# Editing a minibinder against cytochrome c

The target is cytochrome c from Pseudomonadota.

Target sequence: MQASLRISVVFCALAAAQIASAQDRSSIGAGAEVYQTHCAACHGERLVNTGSTFDLRRLRADERPRFDKATKEGKGQMPAWGGVLSAEEFDQLWAYVRSKADD

Starting binder sequence: MDEVKKMVYEIIKENPGKFTESSLKTYQELFVFLSVLQRDFKRSAKDFSSEIKAIIRLKKMVFREFLSFANQ

Folding the sequences together gives this model.
């Protein structure tokens, strides 16, 4: 009984960790695709800034409202994306940007 | 007229009513249009790899026009 319970607990913990890791990578992976399609031409491949636009890696964790306003409404020469991307896609894009942030 | 400008002109001409007459607004709308088209080609069951590459190149040229307006 003790050995069977220990094996079950370890298996559940490993499975739970694998599920969470897969979900995190899925969101970041989906965000990378959104970024590549809509943002990379201006902001740089894989967020590697070329010096001509704002470096998205400099956005801090608490600047989601700044990110949302600029991307959804547009800012300066950047067009508005609020009519193109879904709420889920904005979340995925933010997760991707956070995965490369320099803070 | 260079090859890229010809491609931009053809896209605008072939999609009447999709683009505002303001120079900056026109390029912003074109960039969004091309991004949506790129997404749709990528999601298609057909292989549009060459079309996607051409769209990416054109979007980079449209971005250079954005920089031109930033210097105004």
């Amino acid at each position: 009984m003790q050995a069977s319970l220990r094996i079950s607990v370890v298996f559940c913990a490993l499975a739970a960790a694998q599920i969470a890791s897969a979900q995190d990578r899925s969101s970041i992976g989906a965000g990378a695709e959104v970024y590549q399609t809509h943002c990379a031409a201006c902001h740089g491949e894989r967020l590697v800034n070329t010096g001509s636009t704002f470096d998205l890696r400099r956005l801090r964790a608490d600047e989601r409202p700044r990110f949302d306003k600029a991307t959804k409404e547009g800012k300066g020469q950047m067009p508005a994306w609020g009519g193109v991307l879904s709420a889920e896609e904005f979340d995925q894009l933010w997760a991707y940007v956070r995965s490369k942030a320099d803070d | 007229m260079d090859e890229v400008k010809k491609m931009v002109y053809e896209i605008i001409k072939e999609n009447p009513g999709k683009f505002t007459e303001s120079s900056l607004k026109t390029y912003q709308e074109l960039f969004v249009f091309l991004s949506v088209l790129q997404r749709d080609f990528k999601r298609s069951a057909k292989d549009f790899s060459s079309e996607i590459k051409a769209i990416i190149r054109l979007k980079k040229m449209v971005f250079r026009e954005f920089l031109s307006f930033a210097n105004q």

All structures and outcomes here are computed predictions, judged at the binding interface, and none is a measurement.

## F66E

What does F66E do to the starting design?

The candidate ranks far lower. F66, in the binder's third helix, rests against the target's loop residue Q77, whereas the glutamate version cannot be placed reliably on the target. A small charged group probably cannot replace the ring's broad nonpolar face.

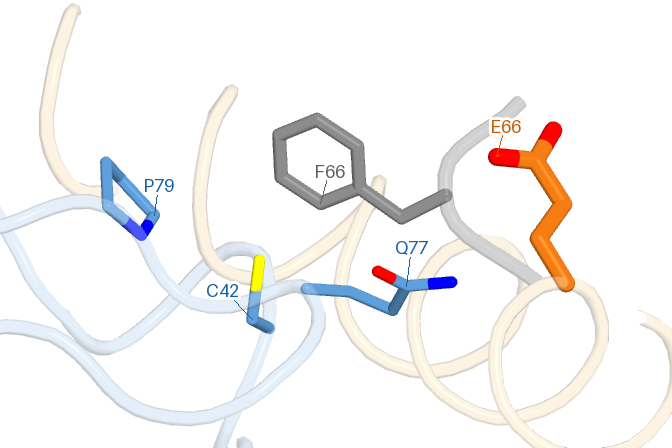
F66E laid onto the earlier pose near C42, Q77 and P79, with the old side chain gray, the new one orange and target residues blue. Each close-up shows one of several predicted models, with close polar atoms joined by dashes; the description keeps to bonds found in a majority of the models.

## F31Y+K59D

How does the pair F31Y+K59D fare?

It is computed to be strongly unfavorable. F31, in the second helix, touches the target's A41, C42 and W81, while K59, in the third, meets A41 and hydrogen-bonds to the backbone of T37. The candidate's placement is uncertain. A buried hydroxyl or aspartate's inability to donate that bond could each be responsible.

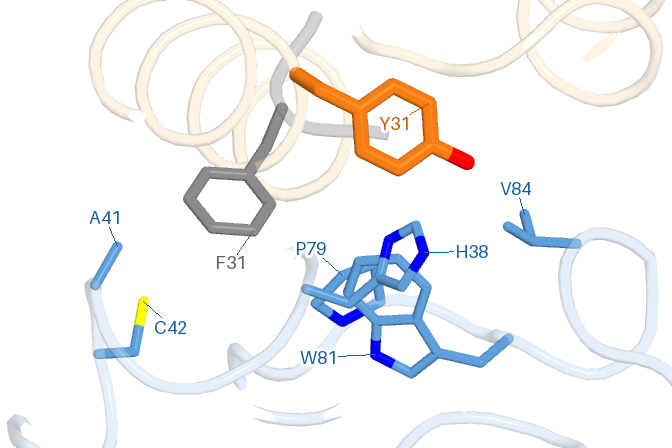
F31Y beside the target's H38, A41, C42, P79 and W81.

## F66T

What comes of F66T?

A much weaker binder is expected. The ring that lies against the target's Q77 gives way to a short, branched side chain, and no dependable arrangement emerges. Threonine is uncharged, which suggests that the lost ring matters more than glutamate's charge does.

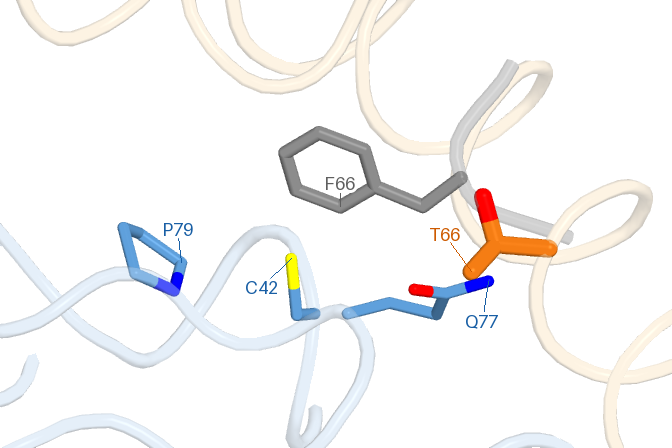
F66T laid onto the earlier pose near the target's C42, Q77 and P79.

## V32T

How does V32T compare?

It ranks about level with the starting design and is not kept. Threonine has nearly valine's shape and touches the same target residues, P79 and W81, from the second helix. Elsewhere, the binder's K60 reaches A41, while its K42 loses a salt bridge to E33 and its F66 loses touch with Q77.

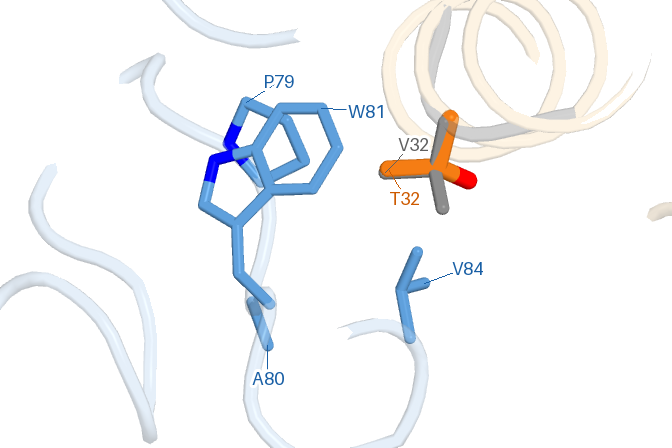
V32T near the target's P79, A80, W81 and V84, with the old binder laid onto the new pose.

## S35Y+F66Y

What happens with two tyrosines, S35Y+F66Y?

The ranking falls sharply. The binder's S35, in the second helix, nestles against the target's H38 and W81, and F66 against Q77, but the candidate has no trustworthy fit. Tyrosine may crowd serine's small space, though the added hydroxyl at 66 could also contribute.

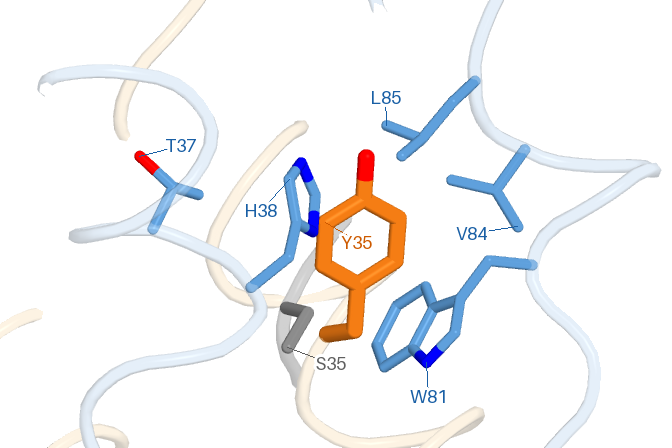
S35Y laid onto the earlier pose near the target's T37, H38, W81 and V84.

## L67H

Where does L67H leave the design?

Its rank is essentially unchanged, so leucine stays. Histidine keeps this third-helix position's contact with the target's S52 and adds a hydrogen bond to Q77. The binder's K60 also meets A41 and forms a salt bridge with E45. Exposed polar contacts compete with water, which may explain why they add so little.

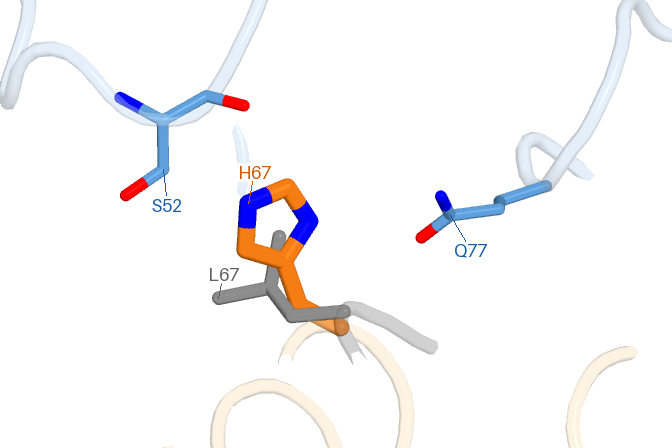
L67H beside the target's S52 and Q77.

## S35N

What is the effect of S35N?

The edit is computed to be unfavorable. Serine fits against the target's H38 and W81, but with asparagine the binder's position becomes doubtful. Both are polar, so the extra bulk is a likely cause.

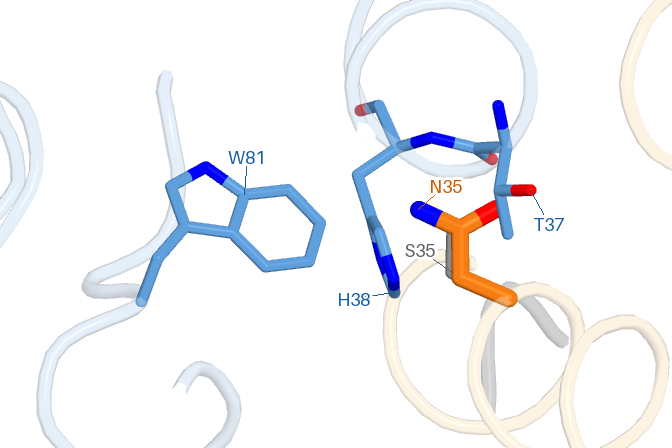
S35N beside the target's T37, H38 and W81.

## F63L

How does the binder respond to F63L?

The result is a near tie, and the edit is dropped. From the third helix, phenylalanine spans the target's C42, S52 and T53, whereas leucine meets A41 and C42. The binder's F31 loses C42 and its K59 loses A41. Meanwhile its R39 gains a salt bridge to E89 and a hydrogen bond to the V84 backbone, perhaps offsetting the losses.

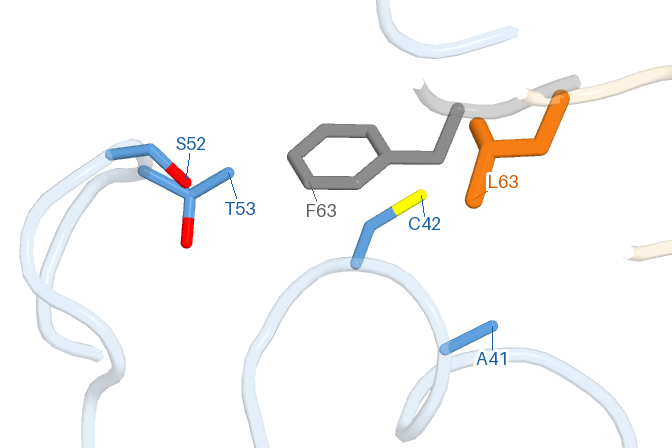
F63L among the target's A41, C42, S52 and T53.

## R43D

What follows from the charge reversal R43D?

The computed effect is neutral, and arginine is retained. R43, in the binder's second helix, forms a salt bridge with the target's E89, while aspartate makes no lasting contact. That bridge appears to contribute little.

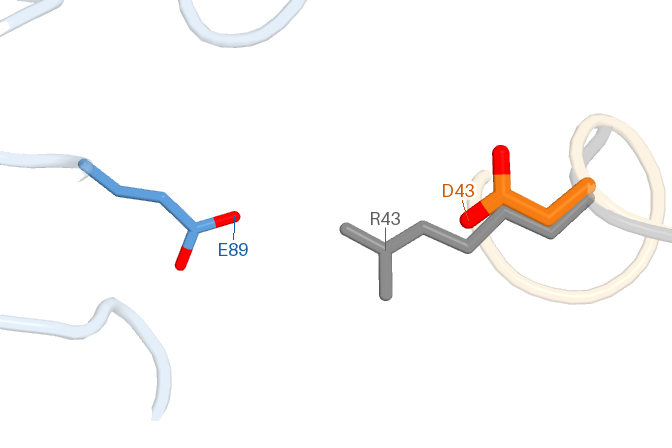
R43D near the target's E89.

## D2E

How does D2E turn out?

It ranks higher and becomes the best design so far, so subsequent candidates carry it. Neither aspartate nor glutamate at this first-helix position steadily touches the target, and the binder's K42 loses its salt bridge to E33. The contacts do not explain the gain, although glutamate generally suits helices better.

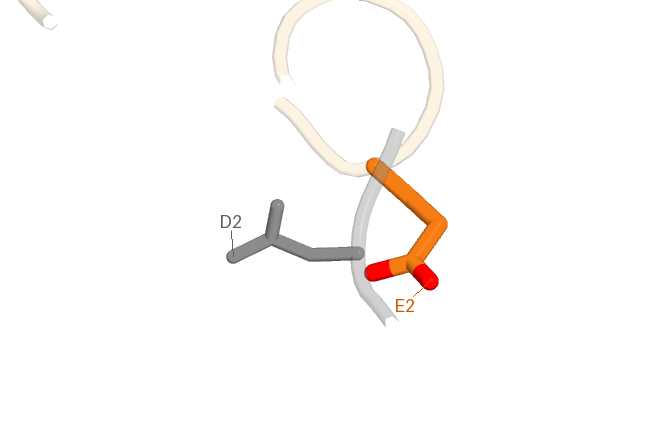
D2E, with no target residue close enough to draw.

## F31K+Q38R

What does F31K+Q38R bring?

This candidate is expected to be a far weaker binder than the best design so far. In the second helix, F31 lies against the target's A41, C42 and W81, and Q38 against T37. With both replaced, the docking is unreliable. Putting lysine's charge on a largely nonpolar patch is a plausible cause, but arginine's share is unknown.

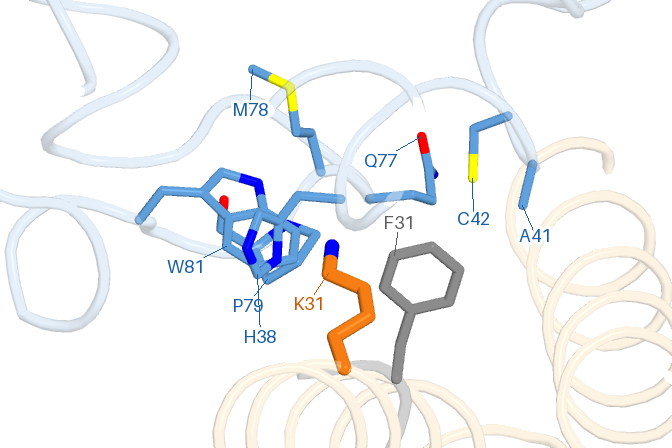
F31K laid onto the earlier pose near the target's H38, A41, C42, P79 and W81.

## Q28V+V32T

How do Q28V+V32T behave together?

They rank much lower. Q28, in the second helix, hydrogen-bonds to the target's backbone at G76 and Q77 and touches Q77 and P79, while V32 meets P79 and W81. The candidate lacks a clear binding arrangement. Since V32T alone is neutral in the starting design, suspicion falls on valine at 28, whose side chain cannot form hydrogen bonds.

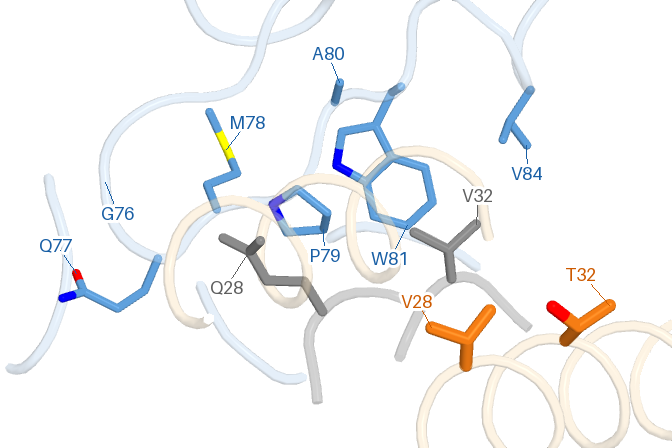
Q28V+V32T laid onto the earlier pose along the target's G76, Q77, P79 and W81.

## Q28F

And what of Q28F?

It is computed to be highly unfavorable. Glutamine's amide bonds to the target's G76 and Q77 backbone, whereas phenylalanine leaves the complex poorly defined. A large ring offers no more hydrogen bonding than valine, which supports the idea that this loop needs a polar partner.

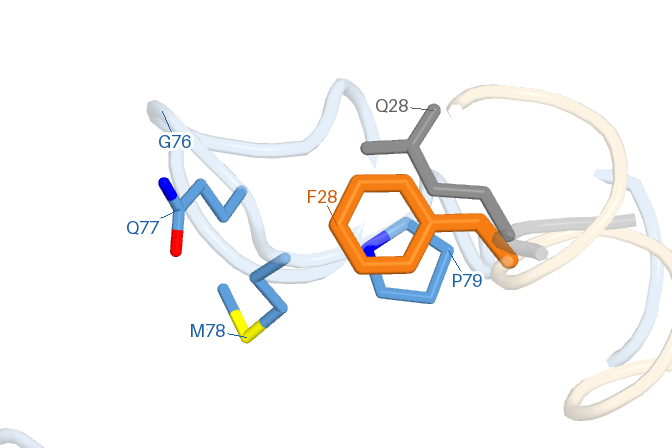
Q28F beside the target's G76, Q77, M78 and P79.

## Y9E

What is the outcome of Y9E?

The ranking hardly moves, and tyrosine stays. This first-helix position makes no persistent target contact with either side chain, consistent with the neutral result.

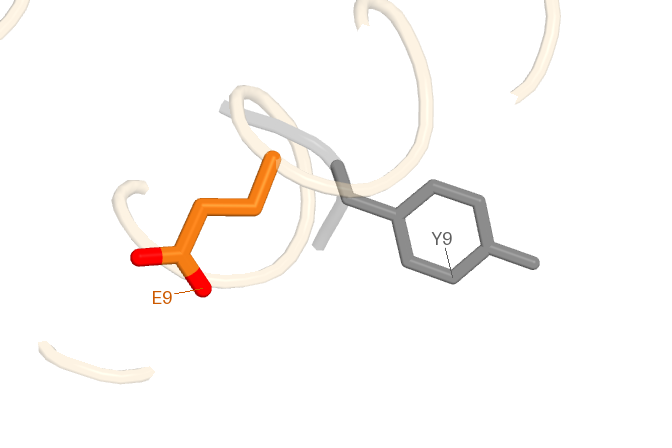
Y9E, with no target residue within drawing range.

## K42Y

How does K42Y perform?

It ranks below the best design so far. There, the second-helix lysine only grazes the target's E33, while tyrosine leans on E33 and hydrogen-bonds to it. The added contact does not explain the drop; losing a positive charge near glutamate might.

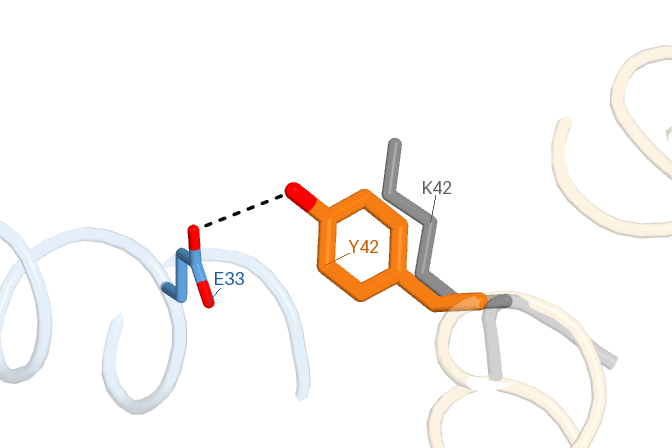
K42Y beside the target's E33.

## F66Q

What does the prediction say about F66Q?

It points to a much weaker binder. Phenylalanine's contact with the target's Q77 gives way to an uncertain placement. Glutamine, like glutamate and threonine, is polar and lacks a ring, so this site seems to favor a broad nonpolar surface.

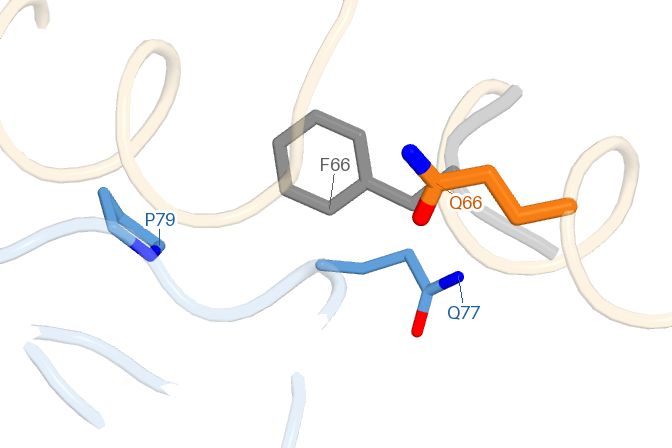
F66Q laid onto the earlier pose near the target's Q77 and P79.

## S35L

Where does S35L rank?

It comes out far below the best design so far. Serine sits against the target's H38 and W81, and the leucine version finds no convincing fit. Polar, aromatic and aliphatic replacements here all appear in lower-ranked candidates, and all are larger than serine, suggesting a shortage of room.

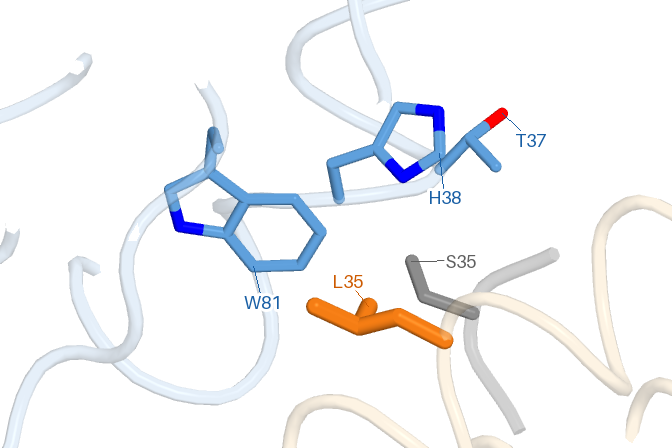
S35L laid onto the earlier pose near the target's T37, H38 and W81.

## I56E+K60H

What results from I56E+K60H?

The pair ranks far higher and joins D2E in the best design so far. Both edits are in the third helix. I56 has no steady target contact, while E56 lies near the target's E45, a pairing that should repel. H60 settles against A41, which lysine only brushes.

Elsewhere, the binder's K42 regains its salt bridge to E33 and hydrogen-bonds to T37, F66 gains a backbone hydrogen bond to Q77, and Q38 loses touch with T37. A better overall seating may outweigh the repulsion, but neither edit can be credited alone.

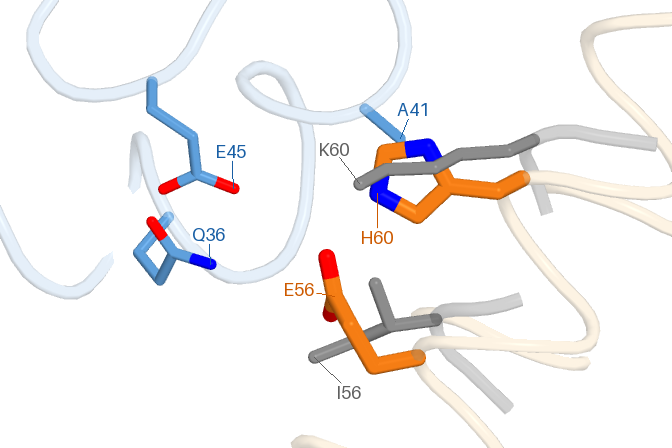
I56E+K60H near the target's Q36, A41 and E45.

## F63M

What does F63M change?

The edit is computed to be unfavorable and is not kept. Phenylalanine touches the target's C42 and T53, while methionine shifts to A41 and C42. The binder's F31 loses C42 and its K59 loses A41. Leucine causes the same losses in an earlier design without dropping in rank, possibly because it comes with new R39 contacts that methionine lacks.

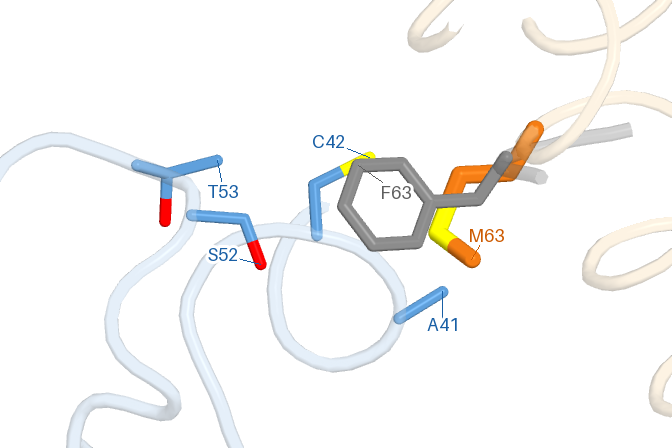
F63M among the target's A41, C42, S52 and T53.

## What the target favors

The best design overall carries D2E+I56E+K60H. It ranks far above the start, and its interface is predicted with confidence.

Final binder sequence: MEEVKKMVYEIIKENPGKFTESSLKTYQELFVFLSVLQRDFKRSAKDFSSEIKAIERLKHMVFREFLSFANQ

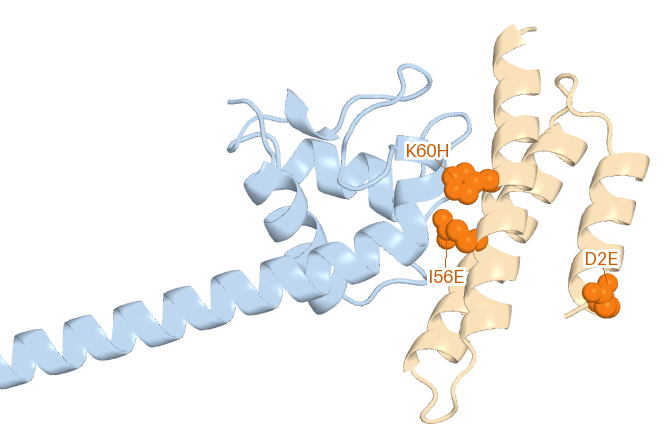
The final complex, with the target pale blue, the binder pale orange and side chains that differ from the start as orange spheres.

On the binder's second helix, the predictions favor glutamine at 28 to bond with the target's G76 and Q77 backbone, and a small residue such as serine at 35 against H38 and W81. Phenylalanine at 31 covers A41, C42 and W81, though it is never edited alone. Valine or threonine suits 32, beside P79 and W81, and lysine outranks tyrosine at 42, facing E33.

On the third helix, they favor phenylalanine at 66 against the target's Q77, which the binder's L24 and F69 also touch. Phenylalanine at 63 meets C42 and T53, and leucine is tolerated there in the starting design. K59 supplies a hydrogen bond to the T37 backbone, while E56 and H60 are supported only as a pair. Binder positions 9, 43 and 67 accept the replacements tried.

The predictions argue against enlarging the binder's residue 35, removing hydrogen bonding at 28, swapping the ring at 66 for a smaller polar group, or using methionine at 63. An added hydrogen bond or salt bridge does not by itself make a higher-ranked design.